Substitutions in a minibinder against a Cytophagales START-like domain-containing protein

Target sequence: MPLSATRLKHRFTVEYPINASPKILYPYLASASGLSHWFCQDVKIEGGHLYNFIWDNQPHYAEMASHRTNRSARFVFLDENKRHAADANFLDFLIEESQLTQEVYLRVVDYSEETDTIELQEMWDSLILKLREQVGG

Starting minibinder sequence: MSREELLEVLKKIREILTSPSSPSQVRRAVEFFFELYFGHPQLFDGLSDEVESIVSLALERFREQ

Predicted complex (target, then binder):
């Protein structure tokens, strides 16, 4: 019996230099108020650990599945019933600092069904411009 | 840390962030707050509005330096 076509997910990875220290940058990646300044329409914490990312006037629930202060945060998106799904969409933020130049880079991993890498690049470029406005002054 | 101790700490942090505190006082308070907030998120269960208010103040003071 042939398997039905399975919708494959794709990992989009991009890096951006950010002119801010990790301590300044990290709260914008890992707090609801910080994310609300640049990432989407609004972000709220519900029930302690549940993040509600609001865009297009719709809720999108996620949990911060892992983090290292001033280094990384990973958000794993939940299904419509706020439950964990197999092969869930996720968003990783990783702050890297070059030991040679002391430049700070933000690495983003956006794991989803979206395969249009041109559209993803344009979206992330636009979001990072907003983030730079918050952290650069 | 007890809930009562946490609330007292948050009150002191808010006082520093909302008064004409020195830049070094502000930096230390913001750094301490974020270390507590990110390192022990379970301490803030039931305090989402208060905590996000302080996060917003802290981010504003970062921009001012």
């Amino acid at each position: 019996m042939p398997l039905s076509a399975t919708r494959l997910k794709h990992r989009f990875t991009v890096e951006y230099p950010i002119n801010a220290s990790p301590k300044i940058l990290y709260p914008y990646l890992a707090s609801a108020s910080g994310l609300s300044h640049w990432f989407c329409q609004d972000v709220k914490i519900e029930g302690g650990h549940l993040y509600n990312f609001i865009w297009d006037n719709q809720p999108h629930y996620a949990e911060m599945a892992s983090h290292r202060t001033n280094r990384s945060a990973r958000f794993v998106f939940l299904d419509e019933n706020k439950r964990h799904a197999a092969d869930a969409n996720f968003l990783d933020f990783l702050i890297e600092e070059s030991q040679l130049t002391q430049e700070v880079y933000l690495r983003v991993v956006d794991y989803s069904e979206e395969t249009d890498t041109i559209e993803l690049q344009e979206m992330w470029d636009s979001l990072i411009l907003k983030l730079r406005e918050q952290v650069g002054g | 840390m007890s809930r009562e101790e946490l609330l007292e700490v948050l009150k002191k942090i808010r006082e520093i962030l909302t008064s004409p505190s020195s830049p070094s006082q502000v930096r230390r308070a913001v750094e301490f707050f974020f270390e507590l907030y990110f390192g022990h998120p379970q301490l803030f269960d039931g305090l989402s509005d208060e905590v996000e208010s302080i996060v917003s103040l802290a981010l504003e003071r970062f921009r001012e330096q």

All structures and binding effects described here are computed predictions, and none has been measured.

Each variant is built on the best design so far, called the template, and compared with it. E52D scores below the first template, the starting design. E52, in the binder's third helix, hydrogen bonds with target S33, involving both backbone and side-chain atoms. Aspartate keeps the charge but is one methylene shorter, and the variant has no reliably placed complex, which suggests that reach matters here.

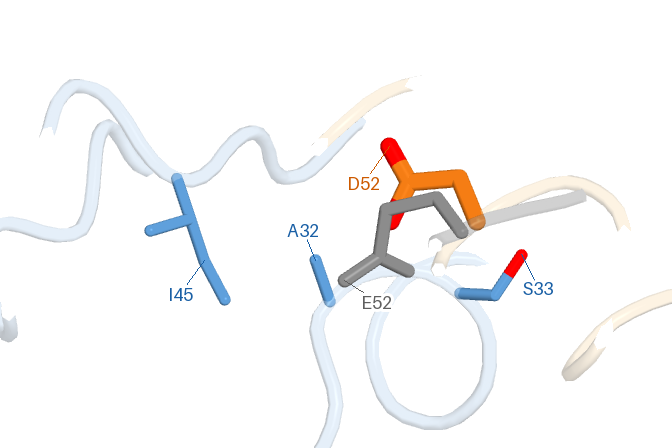
E52D beside target A32, S33 and I45, with the old side chain in gray, the new one in orange and target residues in blue. Each close-up shows one of several predicted models, with close polar atoms joined by dashes; the text counts only contacts that most of the models share.

D45T scores about level with the template and is not kept. The position lies in a binder loop, where neither aspartate nor threonine holds a consistent contact with the target.

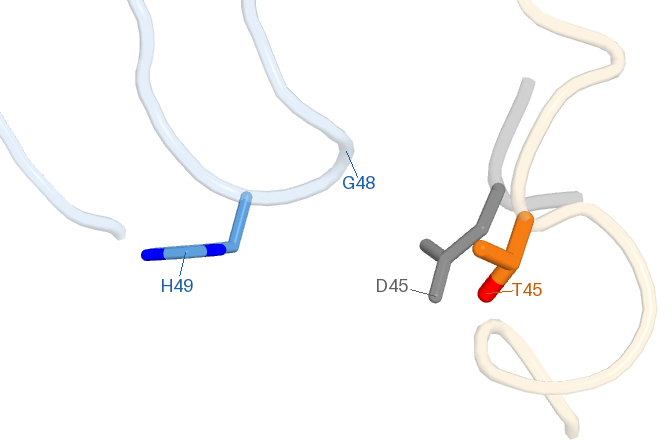
D45T with target G48 and H49.

With S56D, predicted affinity increases. The serine, in the binder's third helix, only grazes target S33, whereas the aspartate hydrogen bonds with target H37. A carboxylate is a good acceptor for a histidine NH, so this new bond probably accounts for the gain. S56D becomes part of the template.

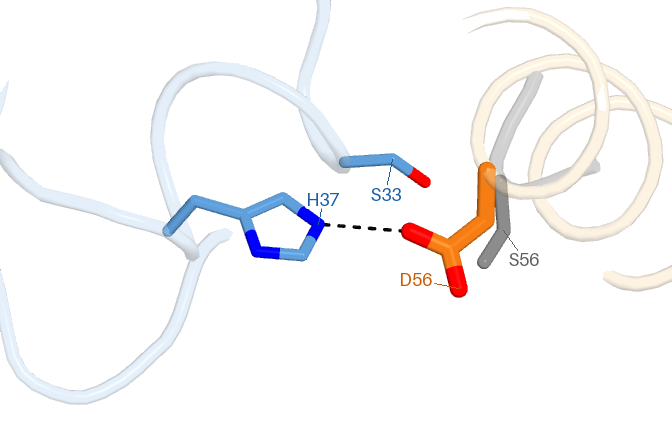
S56D with target S33 and H37.

F62Y scores above the template. Both rings, further along the binder's third helix, rest against target I24, so the contacts do not explain the difference. Tyrosine may suit a partly exposed site by keeping the aromatic packing while offering a hydroxyl to water. The template now carries S56D/F62Y.

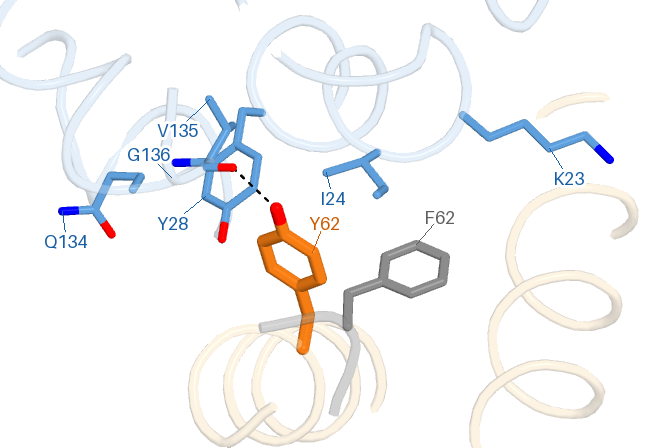
F62Y among target residues including K23, I24, Y28 and Q134.

Predicted affinity decreases sharply with L59T. In the template, L59 extends from the third helix to lie against target P27 and Y28, and with threonine there the binder has no dependable position on the target. A short, polar, beta-branched side chain is probably a poor match for the ring surfaces that leucine fits.

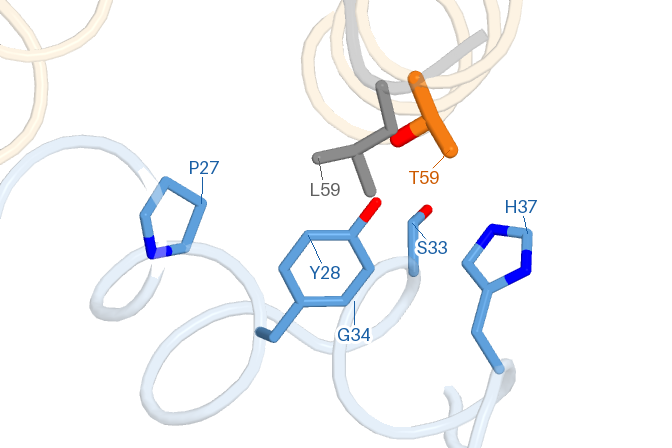
L59T overlaid on the template's pose, with target P27, Y28, S33, G34 and H37.

F38Y scores far below the template. F38, in the binder's second helix, nestles among target Y26, P27, A30, S31 and T69. The variant adds only a hydroxyl, yet its binding mode is uncertain. One likely reason is that the ring tip sits where a polar group finds neither room nor a hydrogen-bonding partner. The same exchange thus has opposite effects at binder positions 38 and 62.

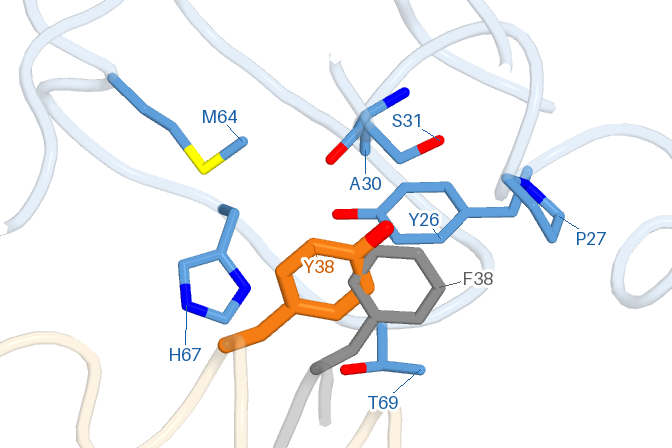
F38Y among target residues including Y26, P27, A30, S31 and T69.

E31R also brings a large decrease in predicted affinity. E31, in the binder's second helix, makes only glancing contact with target K23, and the arginine variant cannot be placed with confidence. Reversing the charge next to a lysine plausibly turns attraction into repulsion, which can matter even without close packing.

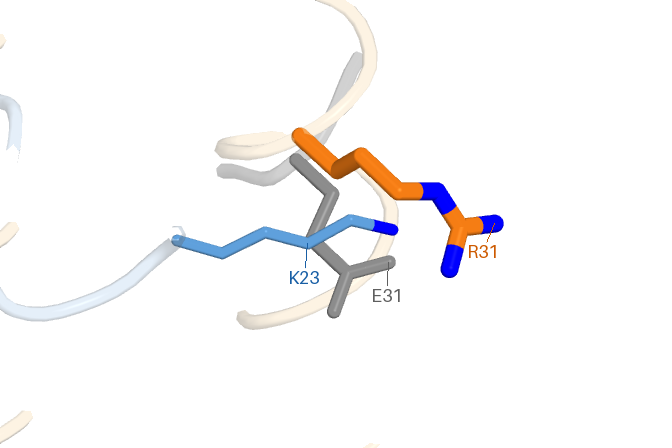
E31R overlaid on the template's pose, beside target K23.

The L59M variant scores far below the template. Leucine's contacts with target P27 and Y28 give way to a poorly defined complex. Methionine is hydrophobic too, but unbranched and more flexible. Taken with L59T, this suggests that the site depends on leucine's shape as well as its nonpolar character.

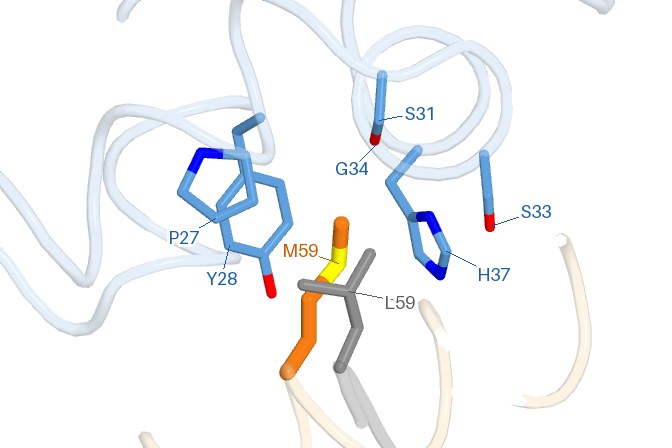
L59M with target residues including P27, Y28, S31 and S33.

R63S decreases predicted affinity. Near the end of the binder's third helix, R63 brushes target Y28, H37 and Q134, while serine retains only a faint contact with Q134. The long, charged side chain appears to contribute by reaching polar groups that serine cannot.

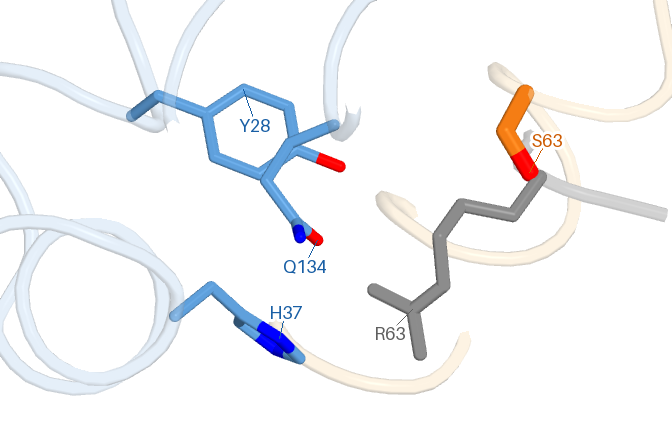
R63S with target Y28, H37 and Q134.

F38W scores below the template. Tryptophan keeps the packing against target Y26, P27, A30 and T69 and trades target S31 for H67. It hydrogen bonds with the backbone of target A30, and its own backbone bonds with target H67. Elsewhere, binder E31 settles against target K23 and binder V55 against target S31. These added contacts do not explain the loss, though the larger indole may fit the site less comfortably than a phenyl ring. The template keeps F38.

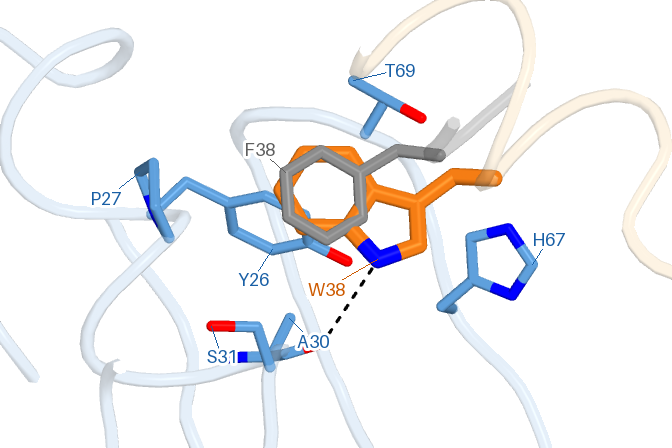
F38W with target Y26, P27, A30, S31, H67 and T69.

With E52K, predicted affinity decreases greatly. The template's glutamate hydrogen bonds with the backbone and side chain of target S33 and leans on target I45. Lysine is left with only a marginal contact to S33, and its ammonium group cannot accept hydrogen bonds. Together with E52D, this points to a need for an acceptor held at glutamate's length.

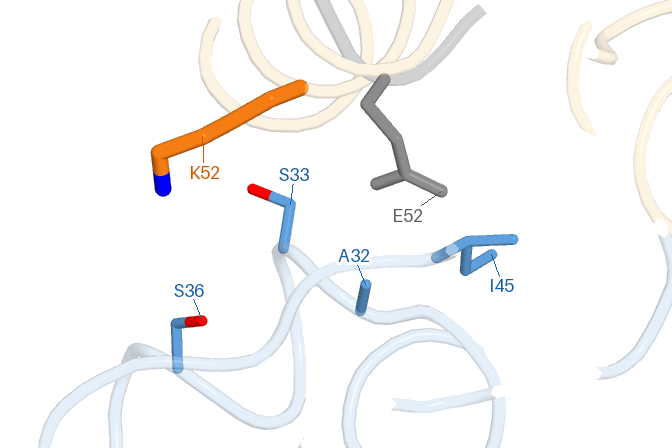
E52K with target A32, S33, S36 and I45.

F34K scores far below the template. F34, a turn away from F38 in the binder's second helix, covers target P27, whereas the lysine variant yields no trustworthy bound arrangement. Aromatic faces pair well with proline rings, and a flexible, charged chain is unlikely to replace that surface.

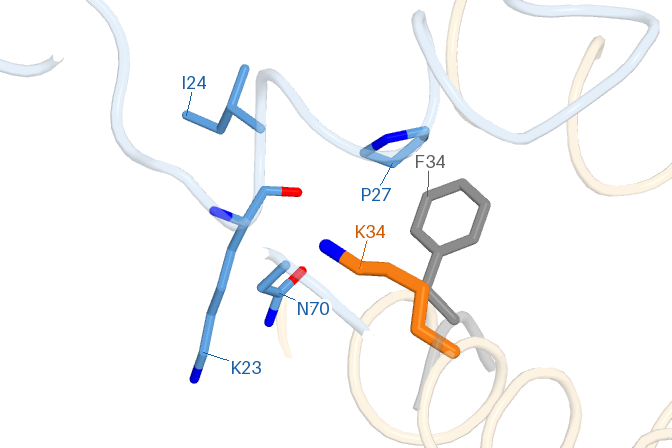
F34K overlaid on the template's pose, with target K23, I24, P27 and N70.

G39S leaves predicted affinity essentially unchanged. At this position in the binder's second helix, glycine and serine both just skim target T69. The small side chain seems to be tolerated without adding a useful interaction, and the template retains glycine.

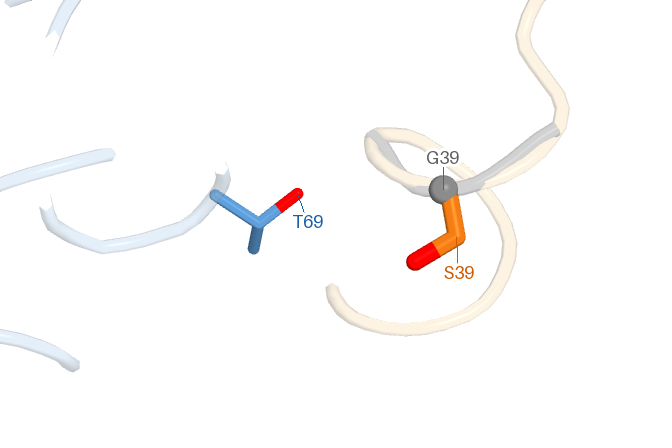
G39S beside target T69.

R63D lowers predicted affinity by a wide margin. Arginine's light contacts with target Y28, H37 and Q134 are replaced by an uncertain interface. Aspartate lacks reach, as serine does, and it also reverses the charge, which may be why the penalty is greater.

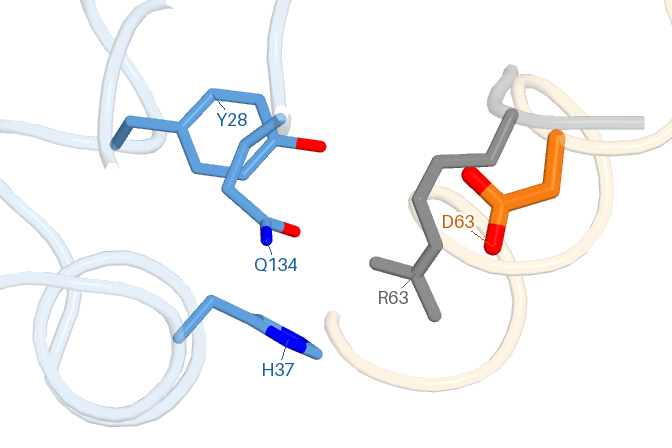
R63D overlaid on the template's pose, with target Y28, H37 and Q134.

The S48V variant scores far below the template. S48 sits early in the binder's third helix, against target I45. Although valine might seem a natural partner for isoleucine, no well-defined complex results. Its branched side chain may crowd a close approach, or it may support the start of the helix less well than serine.

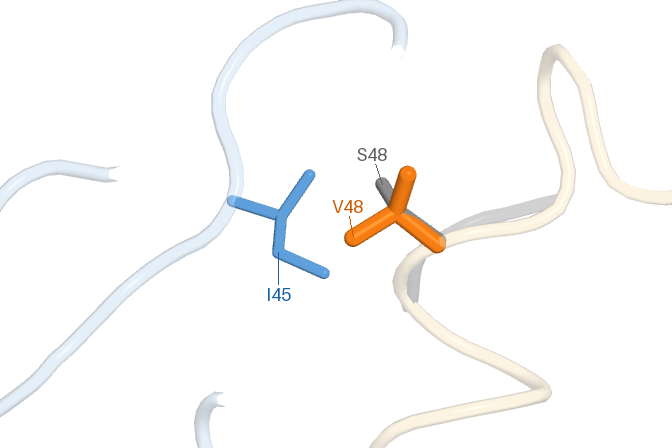
S48V overlaid on the template's pose, beside target I45.

Predicted affinity decreases steeply with V55Q. V55, in the binder's third helix, presses against target S33, and the glutamine variant's placement is unreliable. The two proteins probably come close enough here to favor a compact nonpolar group over a longer polar one.

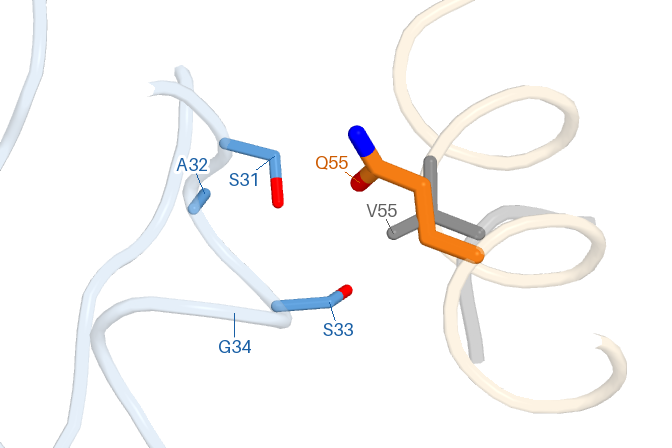
V55Q overlaid on the template's pose, with target S31, A32, S33 and G34.

R63I scores far below the template. Where arginine reaches toward target Y28, H37 and Q134, isoleucine gives no settled binding mode. Small polar, acidic and hydrophobic replacements all fall short, which is consistent with a preference for a long, positively charged hydrogen-bond donor.

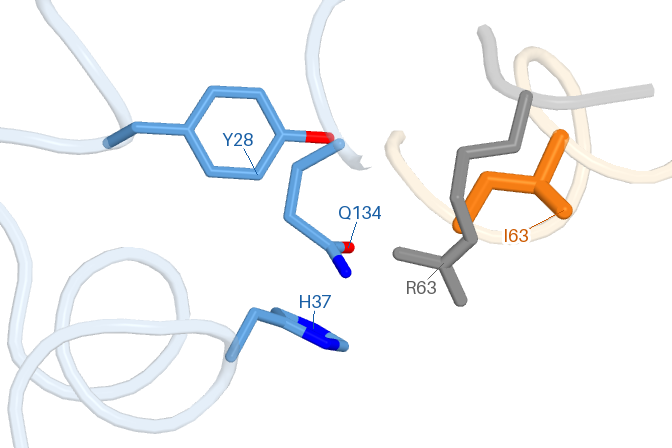
R63I overlaid on the template's pose, with target Y28, H37 and Q134.

V30S scores far above the template and is carried forward. Neither valine nor serine at this position in the binder's second helix makes a lasting contact with the target, so direct contacts do not explain the gain. Elsewhere, binder V55 gains packing against target S31. The effect may be indirect, perhaps a small shift in how the binder's helices sit together.

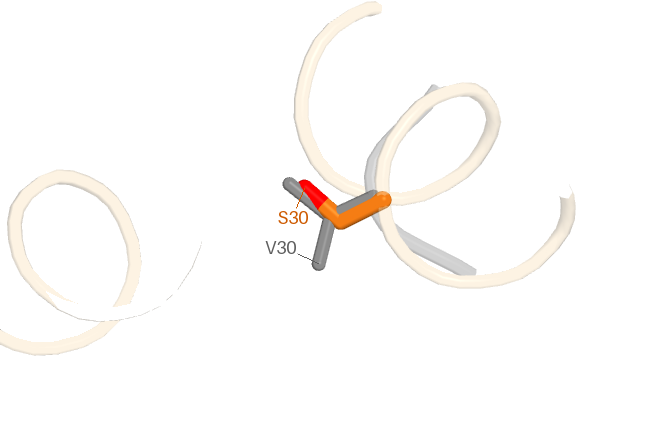
V30S on the binder, with no target residue near enough to be drawn.

The best design overall is V30S/S56D/F62Y, which scores far above the starting design and has a confidently predicted interface.

Its sequence: MSREELLEVLKKIREILTSPSSPSQVRRASEFFFELYFGHPQLFDGLSDEVESIVDLALERYREQ

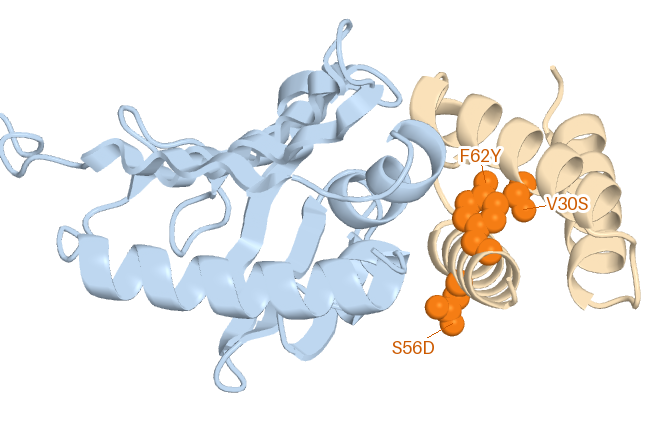
The whole complex of V30S/S56D/F62Y, with the target in pale blue, the binder in pale orange and the substituted side chains as orange spheres.

The predictions favor a binder whose second and third helices present closely fitted nonpolar side chains to the target surface around P27. Binder F34 covers that proline, F38 sits among target Y26, P27, A30, S31 and T69, L59 meets target P27 and Y28, and the compact V55 lies against target S31 and S33. Phenylalanine is preferred to tyrosine or tryptophan at binder position 38, while tyrosine is preferred to phenylalanine at position 62, against target I24.

Around this patch, the predictions favor polar side chains of matching length and charge. In the best design, binder E31 forms a salt bridge with target K23, E52 hydrogen bonds with the backbone of target A32 and S33, D56 with target H37, and R63 with target Y28 and Q134. Serine is favored over valine both at binder position 48, next to target I45, and at position 30, away from direct contact. Binder positions 39 and 45 are indifferent to the substitutions tried.

The changes to avoid, by these predictions, are charge reversal at binder positions 31, 52 and 63, shorter side chains at 52 and 63, and polar or charged replacements at 34, 55 and 59. Even conservative exchanges at 38 and 59 decrease predicted affinity, so shape appears to count for more there than added bulk or extra contacts.